Client: The target is a bacterial SRPBCC family protein.

Target sequence: MSPIKITRTINSPANIVFNTVADISQFSEAIPHITKVEFLTDQKSGVGTRFIETRLMRGKEASTELEVTEYVENERIRLVTDNHGSVWDTVFTVSQQGEKTELVMIMDSKPYKLIPKLTYPLIKGIIAKAVESDMDSVKQFCEQKVSD

Starting binder: SRKFRIALSLLTDVVRALDANPDPQSEAFQRAAERFARYVNENFGELTYVVENGVVTITFLGVTIDDPDYVVDFFRRLAEELRKHEQ

Computed backbone of the complex, before any changes:
């Protein structure tokens, strides 16, 4: 199954865009569905940082543990979780394009248990739409910061 | 395996409820879907989801399926896939 790839062109400097997707403590401000972040490590940035992200969707809370496995300041962050029979691997890449910034998200799901293997193809489209909404929220947050 | 056959049986009950009334808001669908979801969550330790008021939530992603036609299609297609894996 091919990964989900979403690209946005954002009217904001690359450092602001990168910090929005990579500053874990800021996630709940940038993405409305994220209501809480709880660090599991003393470090709050860089490779090896682990945290729990809680989302609220239709009155239901859902929490997942993520680990930062790759971090290049103002360029790239990789987040990995292994939950519910699947490995989820998300990469954000940021590149300056003149006065604008290109943000690319690549999310790959590698189900290794039977139920997730059969379920994922059926819901991939819905997942992609939800993540596009998150990326729109990131774009709006970054662009609001610049106009302030 | 016995866990798989029970899951498929519970999913078959969901599909039967939808075949009788393709309304994910129906009480019959809700009861069958909750039973299926609970069994899978407890016995497979896999994709965590909640079914309430005709909506399927995949909790670790915060992703929902709230289009009634998509909910109906989701369960029908899932049942087809599980049946293919039955020996």
């Amino acid at each position: 199954m091919s990964p989900i790839k979403i690209t946005r062109t954002i009217n904001s400097p690359a450092n602001i865009v990168f910090n929005t997707v990579a500053d874990i403590s800021q996630f709940s401000e940038a993405i409305p569905h994220i209501t809480k972040v709880e660090f599991l490590t003393d470090q709050k940035s860089g490779v090896g940082t682990r945290f729990i992200e809680t989302r609220l969707m239709r009155g239901k809370e859902a929490s997942t543990e993520l680990e930062v496995t790759e971090y290049v300041e103002n360029e790239r962050i990789r987040l990995v979780t292994d939950n519910h029979g699947s490995v989820w691997d998300t990469v954000f890449t940021v590149s300056q394009q003149g006065e604008k910034t290109e943000l690319v998200m690549i999310m790959d799901s590698k189900p290794y248990k039977l139920i997730p293997k059969l379920t994922y193809p059926l819901i991939k489209g819905i997942i992609a739409k939800a993540v596009e909404s998150d990326m729109d929220s990131v774009k709006q947050f970054c662009e609001q910061k610049v106009s302030d | 395996s016995r866990k798989f056959r029970i899951a498929l049986s519970l999913l078959t009950d969901v599909v039967r409820a939808l075949d009788a009334n393709p309304d994910p808001q129906s009480e019959a669908f809700q009861r069958a879907a909750e039973r299926f979801a609970r069994y899978v969550n407890e016995n497979f330790g896999e994709l965590t989801y909640v079914v309430e008021n005709g909506v399927v939530t995949i909790t670790f992603l915060g992703v929902t399926i709230d289009d009634p036609d998509y909910v109906v299609d989701f369960f029908r297609r899932l049942a087809e896939e599980l049946r293919k894996h039955e020996q």

Consultant: All structures and binding outcomes here are computed predictions, not laboratory measurements.

Client: The first trial is p.Glu52Ala + p.Phe74Ala. Binder Glu52 forms a salt bridge with target Lys60, and binder Phe74 rests against target Thr119, Leu122 and Ile123. Does this leave binding intact?

Consultant: No, predicted binding is severely impaired, with no reliable placement of the binder. Losing the charge pair, the aromatic packing or both could be responsible.

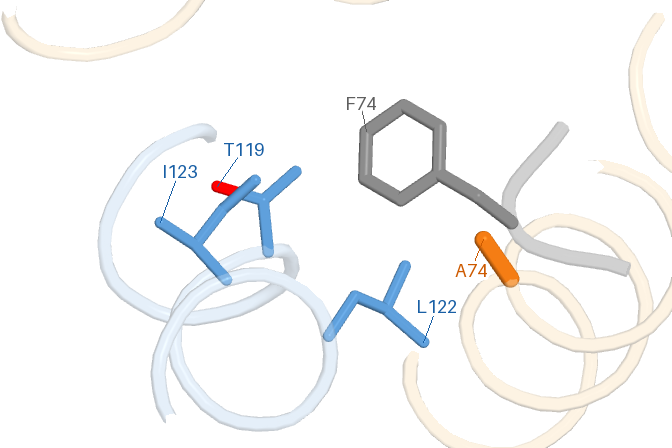
Change p.Phe74Ala, with the old side chain gray, the new one orange, and target Thr119, Leu122 and Ile123 blue. Here and below, any dashes link polar atoms that lie close in one sampled model; the text goes by what most predictions agree on, which may be fewer bonds.

Client: Binder Val63 touches target Ile126 and Ile127, and binder Arg77 touches target Leu122. True or false: p.Val63Tyr + p.Arg77Ile costs binding.

Consultant: True, the predicted loss is large. The new contacts are uncertain, though tyrosine may be too bulky for valine's place.

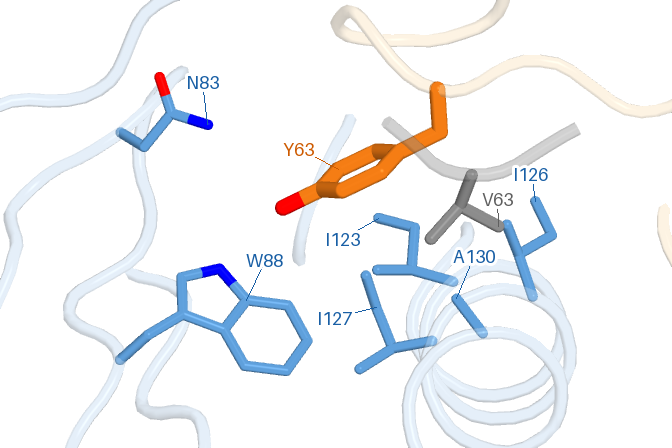
Change p.Val63Tyr near target Trp88, Ile123, Ile126 and Ile127.

Client: Binder Val50 grazes target Lys60, and binder Asp66 forms a salt bridge with target Arg58. Is p.Val50Leu + p.Asp66Lys a gain, a loss or neutral?

Consultant: A large predicted loss, without a dependable bound structure. Lysine may repel the arginine that aspartate attracts.

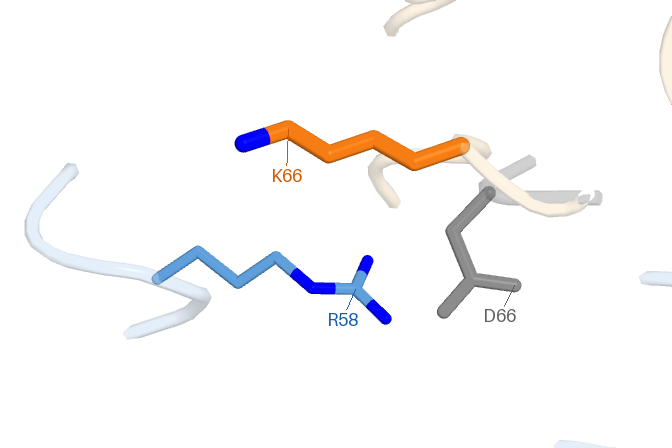
Change p.Asp66Lys beside target Arg58.

Client: Binder Gly62 brushes target Met57, and binder Leu82 meets target Leu118. Evaluate p.Gly62Lys + p.Leu82Lys: better, worse or equivalent?

Consultant: Far worse in the prediction, with an uncertain pose. Charge at a hydrophobic contact, or losing glycine's flexibility, might explain it.

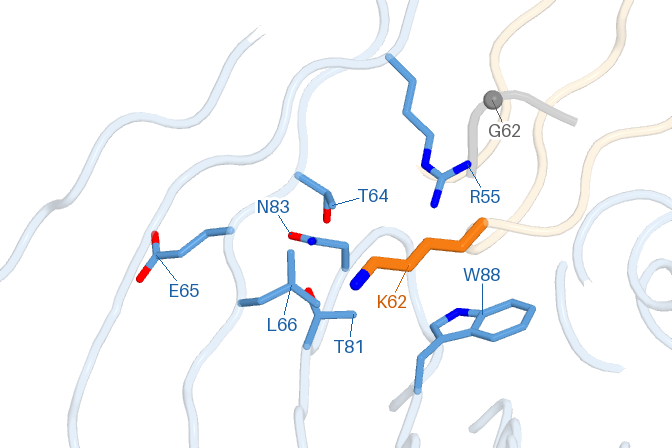
Change p.Gly62Lys, overlaid on the earlier pose, near target Arg55, Asn83 and Trp88.

Client: Binder Glu81 lies against target Leu118, while binder Val50 skims target Lys60. Does p.Val50Gln + p.Glu81Trp leave binding intact?

Consultant: No, predicted binding falls sharply, and there are no trustworthy contacts to explain why. The start remains the best design so far.

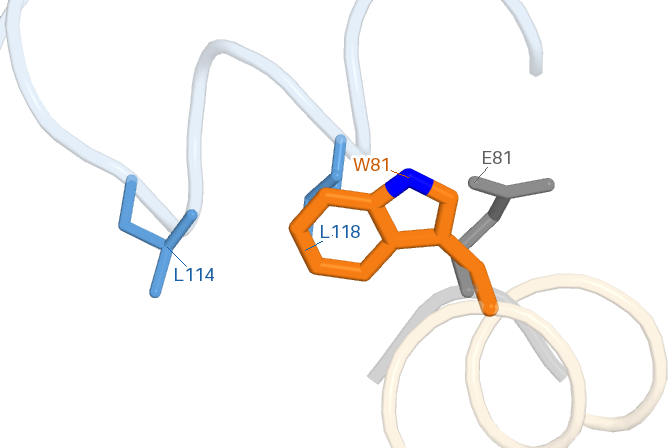
Change p.Glu81Trp, overlaid on the earlier pose, near target Leu114 and Leu118.

Client: Binder Phe44 and Arg77 touch target Ile115 and Leu122, respectively. True or false: p.Phe44Leu + p.Arg77Met costs binding.

Consultant: True, predicted binding drops. Methionine keeps the contact with target Leu122, but leucine hardly reaches target Lys113 and Ile115, suggesting that the larger ring fits better.

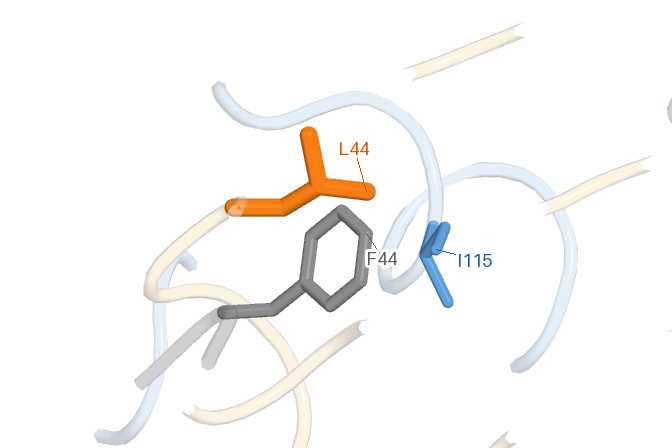
Change p.Phe44Leu beside target Ile115.

Client: Next, p.Glu81Arg replaces the binder glutamate lying against target Leu118. Gain, loss or neutral?

Consultant: A predicted gain, and it is carried forward. Arginine hydrogen-bonds to the backbone of target Leu118 and lies along Leu118, Pro121 and Leu122. Its long stem probably covers these nonpolar residues while its tip donates a hydrogen bond, which glutamate cannot.

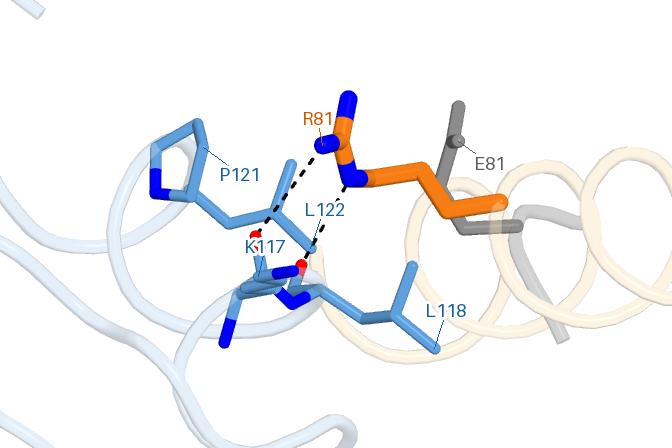
Change p.Glu81Arg with target Lys117, Leu118, Pro121 and Leu122.

Client: Binder Leu78 nestles against target Leu118 and Leu122. Is p.Leu78Ser better than, worse than or equivalent to the best design so far?

Consultant: Worse, by prediction. Serine only brushes target Thr119 and Leu122, and is probably too small and polar to cover the two leucines.

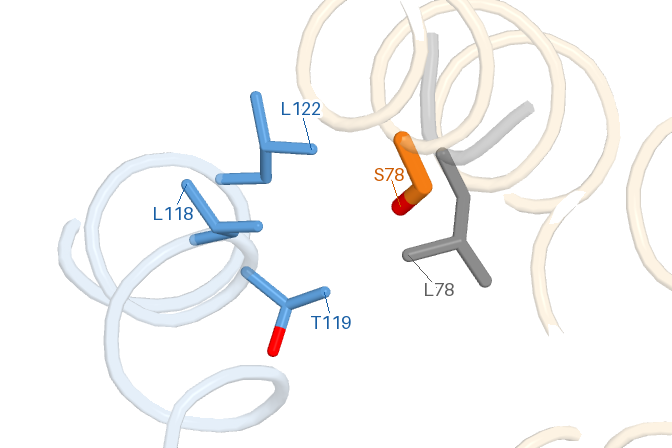
Change p.Leu78Ser with target Leu118, Thr119 and Leu122.

Client: Does p.Asp66Tyr, replacing the salt-bridge partner of target Arg58, leave binding intact?

Consultant: No, it impairs modelled binding. Tyrosine still touches the arginine but cannot pair with its charge. Together with the lysine variant, this suggests that negative charge matters here.

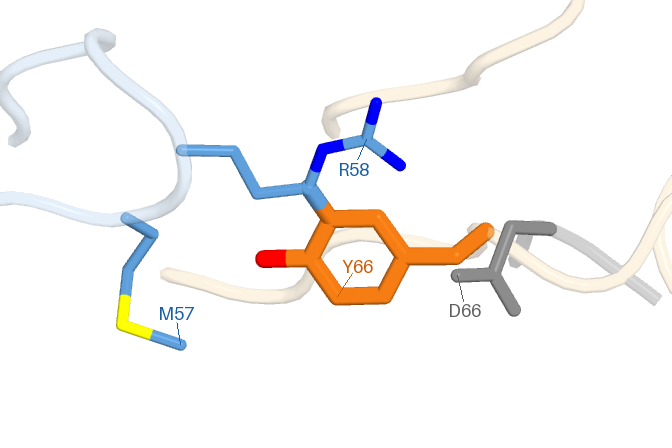
Change p.Asp66Tyr beside target Met57 and Arg58.

Client: Binder Tyr70 currently has no consistent contact, while binder Arg81 bonds to the target's Leu118 backbone. True or false: p.Tyr70Gln + p.Arg81Asp costs binding.

Consultant: True, a loss is predicted. Glutamine scarcely reaches target Ile126, and aspartate only grazes target Leu118 and Leu122. Losing arginine's reach and hydrogen bond plausibly contributes.

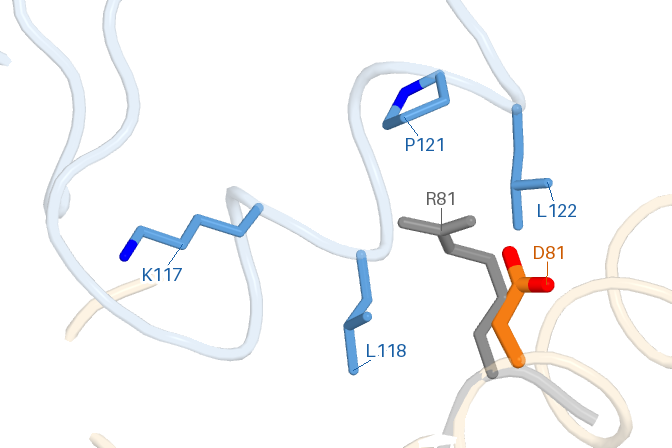
Change p.Arg81Asp with target Lys117, Leu118, Pro121 and Leu122.

Client: Binder Phe4 and Leu82 touch target Leu114 and Leu118, respectively. Label p.Phe4Glu + p.Leu82Met as gain, loss or neutral.

Consultant: A predicted gain, so both changes join Arg81 in the best design so far. Each keeps its partner, and the salt bridge from binder Glu52 to target Lys60 disappears, so the contacts don't explain the improvement.

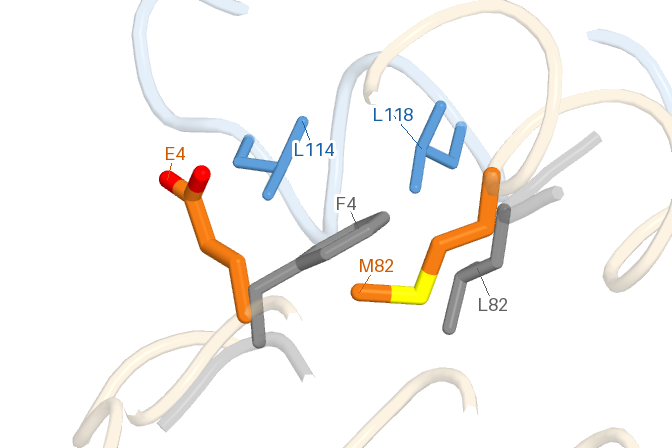
Changes p.Phe4Glu + p.Leu82Met with target Leu114 and Leu118.

Client: Binder Val40 now touches target Ile115, while binder Tyr70 meets target Ile126 and hydrogen-bonds to the target's Leu122 backbone. Evaluate p.Val40Ala + p.Tyr70Phe.

Consultant: It is predicted to be a far worse binder. Alanine nearly loses target Ile115, phenylalanine keeps target Ile126 but lacks the hydrogen bond, and binder Arg81 loses a bond to the target's Lys117 backbone. This trial alone cannot separate those effects.

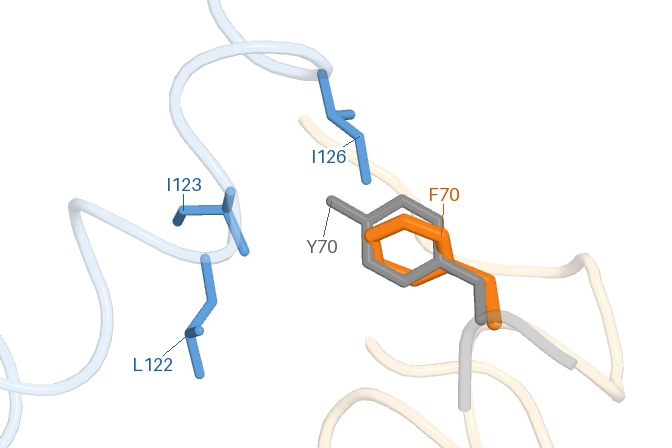
Change p.Tyr70Phe with target Leu122, Ile123 and Ile126.

Client: Binder Ala20 has no regular partner, while binder Phe60 touches target His84 and makes a backbone hydrogen bond to target Asn83. Does p.Ala20Glu + p.Phe60Val leave binding intact?

Consultant: No, predicted binding weakens. Valine meets target Thr119 instead, and binder Glu46 loses its hydrogen bond to target Ile115, suggesting that the binder shifts.

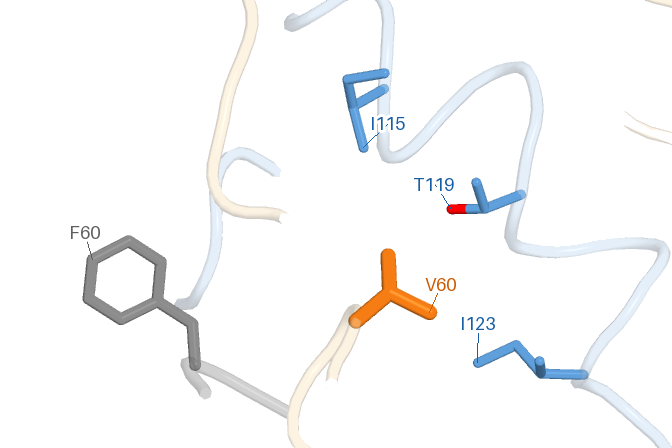
Change p.Phe60Val, with the old binder overlaid on the new pose, near target Ile115, Thr119 and Ile123.

Client: Binder Phe60 still engages target Asn83 and His84, and binder Gly62 skims target Met57. True or false: p.Phe60Gln + p.Gly62Pro costs binding.

Consultant: False; predicted binding improves, and both changes are kept. Glutamine retains target His84, while proline contacts target Met57, Lys60 and Ala62. Proline may add surface and stiffen the loop, but neither change is tested alone.

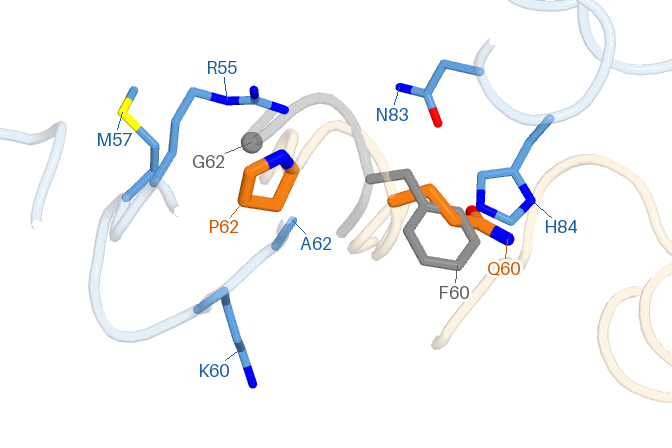
Changes p.Phe60Gln + p.Gly62Pro with target Met57, Lys60, Ala62 and His84.

Client: Binder Tyr70 still touches target Ile126 and bonds to the target's Leu122 backbone. Is p.Tyr70Phe alone a gain, a loss or neutral?

Consultant: Neutral in the prediction, so tyrosine stays. The ring keeps target Ile126, and the hydrogen bond seems dispensable. That points toward p.Val40Ala in the earlier large loss, although the surrounding design differs.

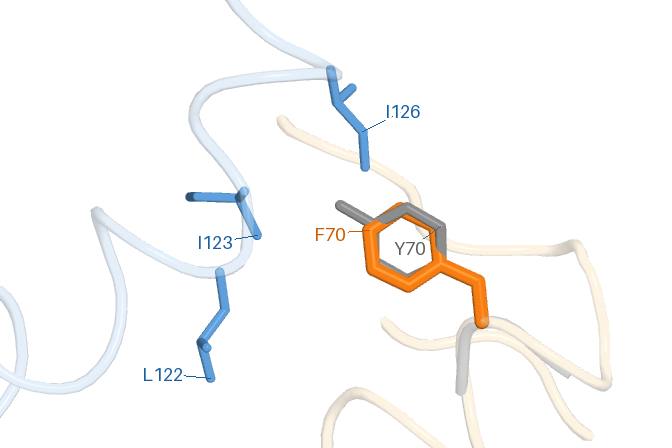
Change p.Tyr70Phe beside target Leu122, Ile123 and Ile126.

Client: Binder Tyr49 touches target Ile115 and hydrogen-bonds to target Thr119, and binder Met82 meets target Leu118. Evaluate p.Tyr49Ile + p.Met82Leu.

Consultant: About equivalent in predicted binding, so neither is kept. Isoleucine only grazes target Ile115, while leucine retains target Leu118. Both positions appear tolerant, unless the changes offset each other.

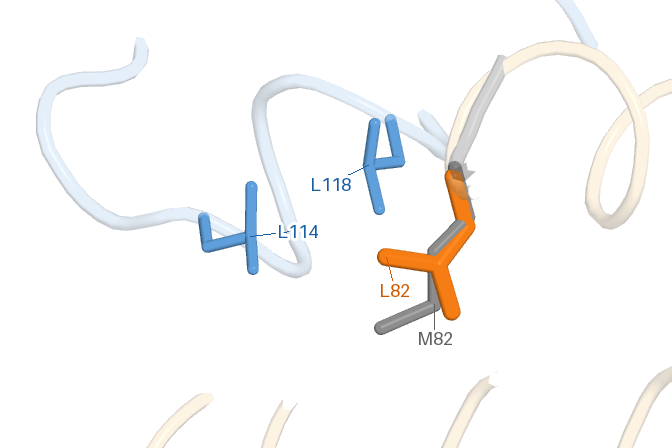
Change p.Met82Leu with target Leu114 and Leu118.

Client: Which design is best overall?

Consultant: It carries p.Phe4Glu + p.Phe60Gln + p.Gly62Pro + p.Glu81Arg + p.Leu82Met. Its interface is confidently modelled, and its predicted binding ranks far above the start.

Final binder: SRKERIALSLLTDVVRALDANPDPQSEAFQRAAERFARYVNENFGELTYVVENGVVTITQLPVTIDDPDYVVDFFRRLAERMRKHEQ

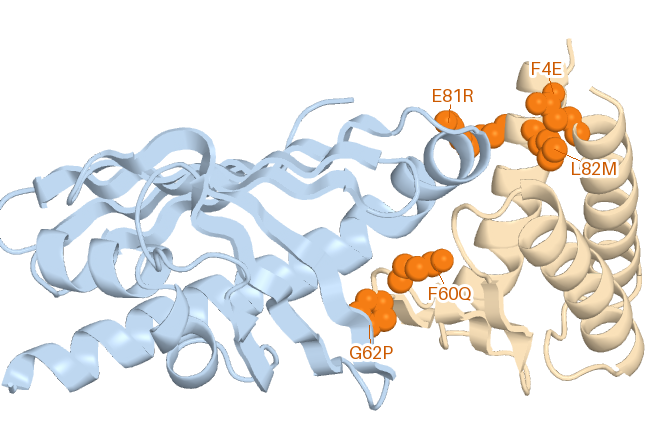
The final complex, with the target pale blue, the binder pale orange and side chains that differ from the start as orange spheres.

Client: What does this target want from a binder?

Consultant: The predictions favor nonpolar cover over the target's helical stretch from Leu114 to Ile127. Binder Val40 and Phe44 cover target Ile115, binder Phe74 and Leu78 meet target Leu122 and its neighbors, and binder Val63 reaches target Ile126 and Ile127. Tyrosine or phenylalanine serves at binder position 70, and apparently methionine or leucine at 82.

Around that patch, they favor binder Arg81 for bonding to the target backbone, binder Asp66 opposite target Arg58, and the binder pair Gln60 and Pro62 against target His84 and Met57.

They disfavor serine at binder position 78 and losing the acid at 66. Less certainly, because the changes come in pairs, they warn against smaller side chains at 40, 44 or 74, bulk at 63, and lysine at 62 or 82.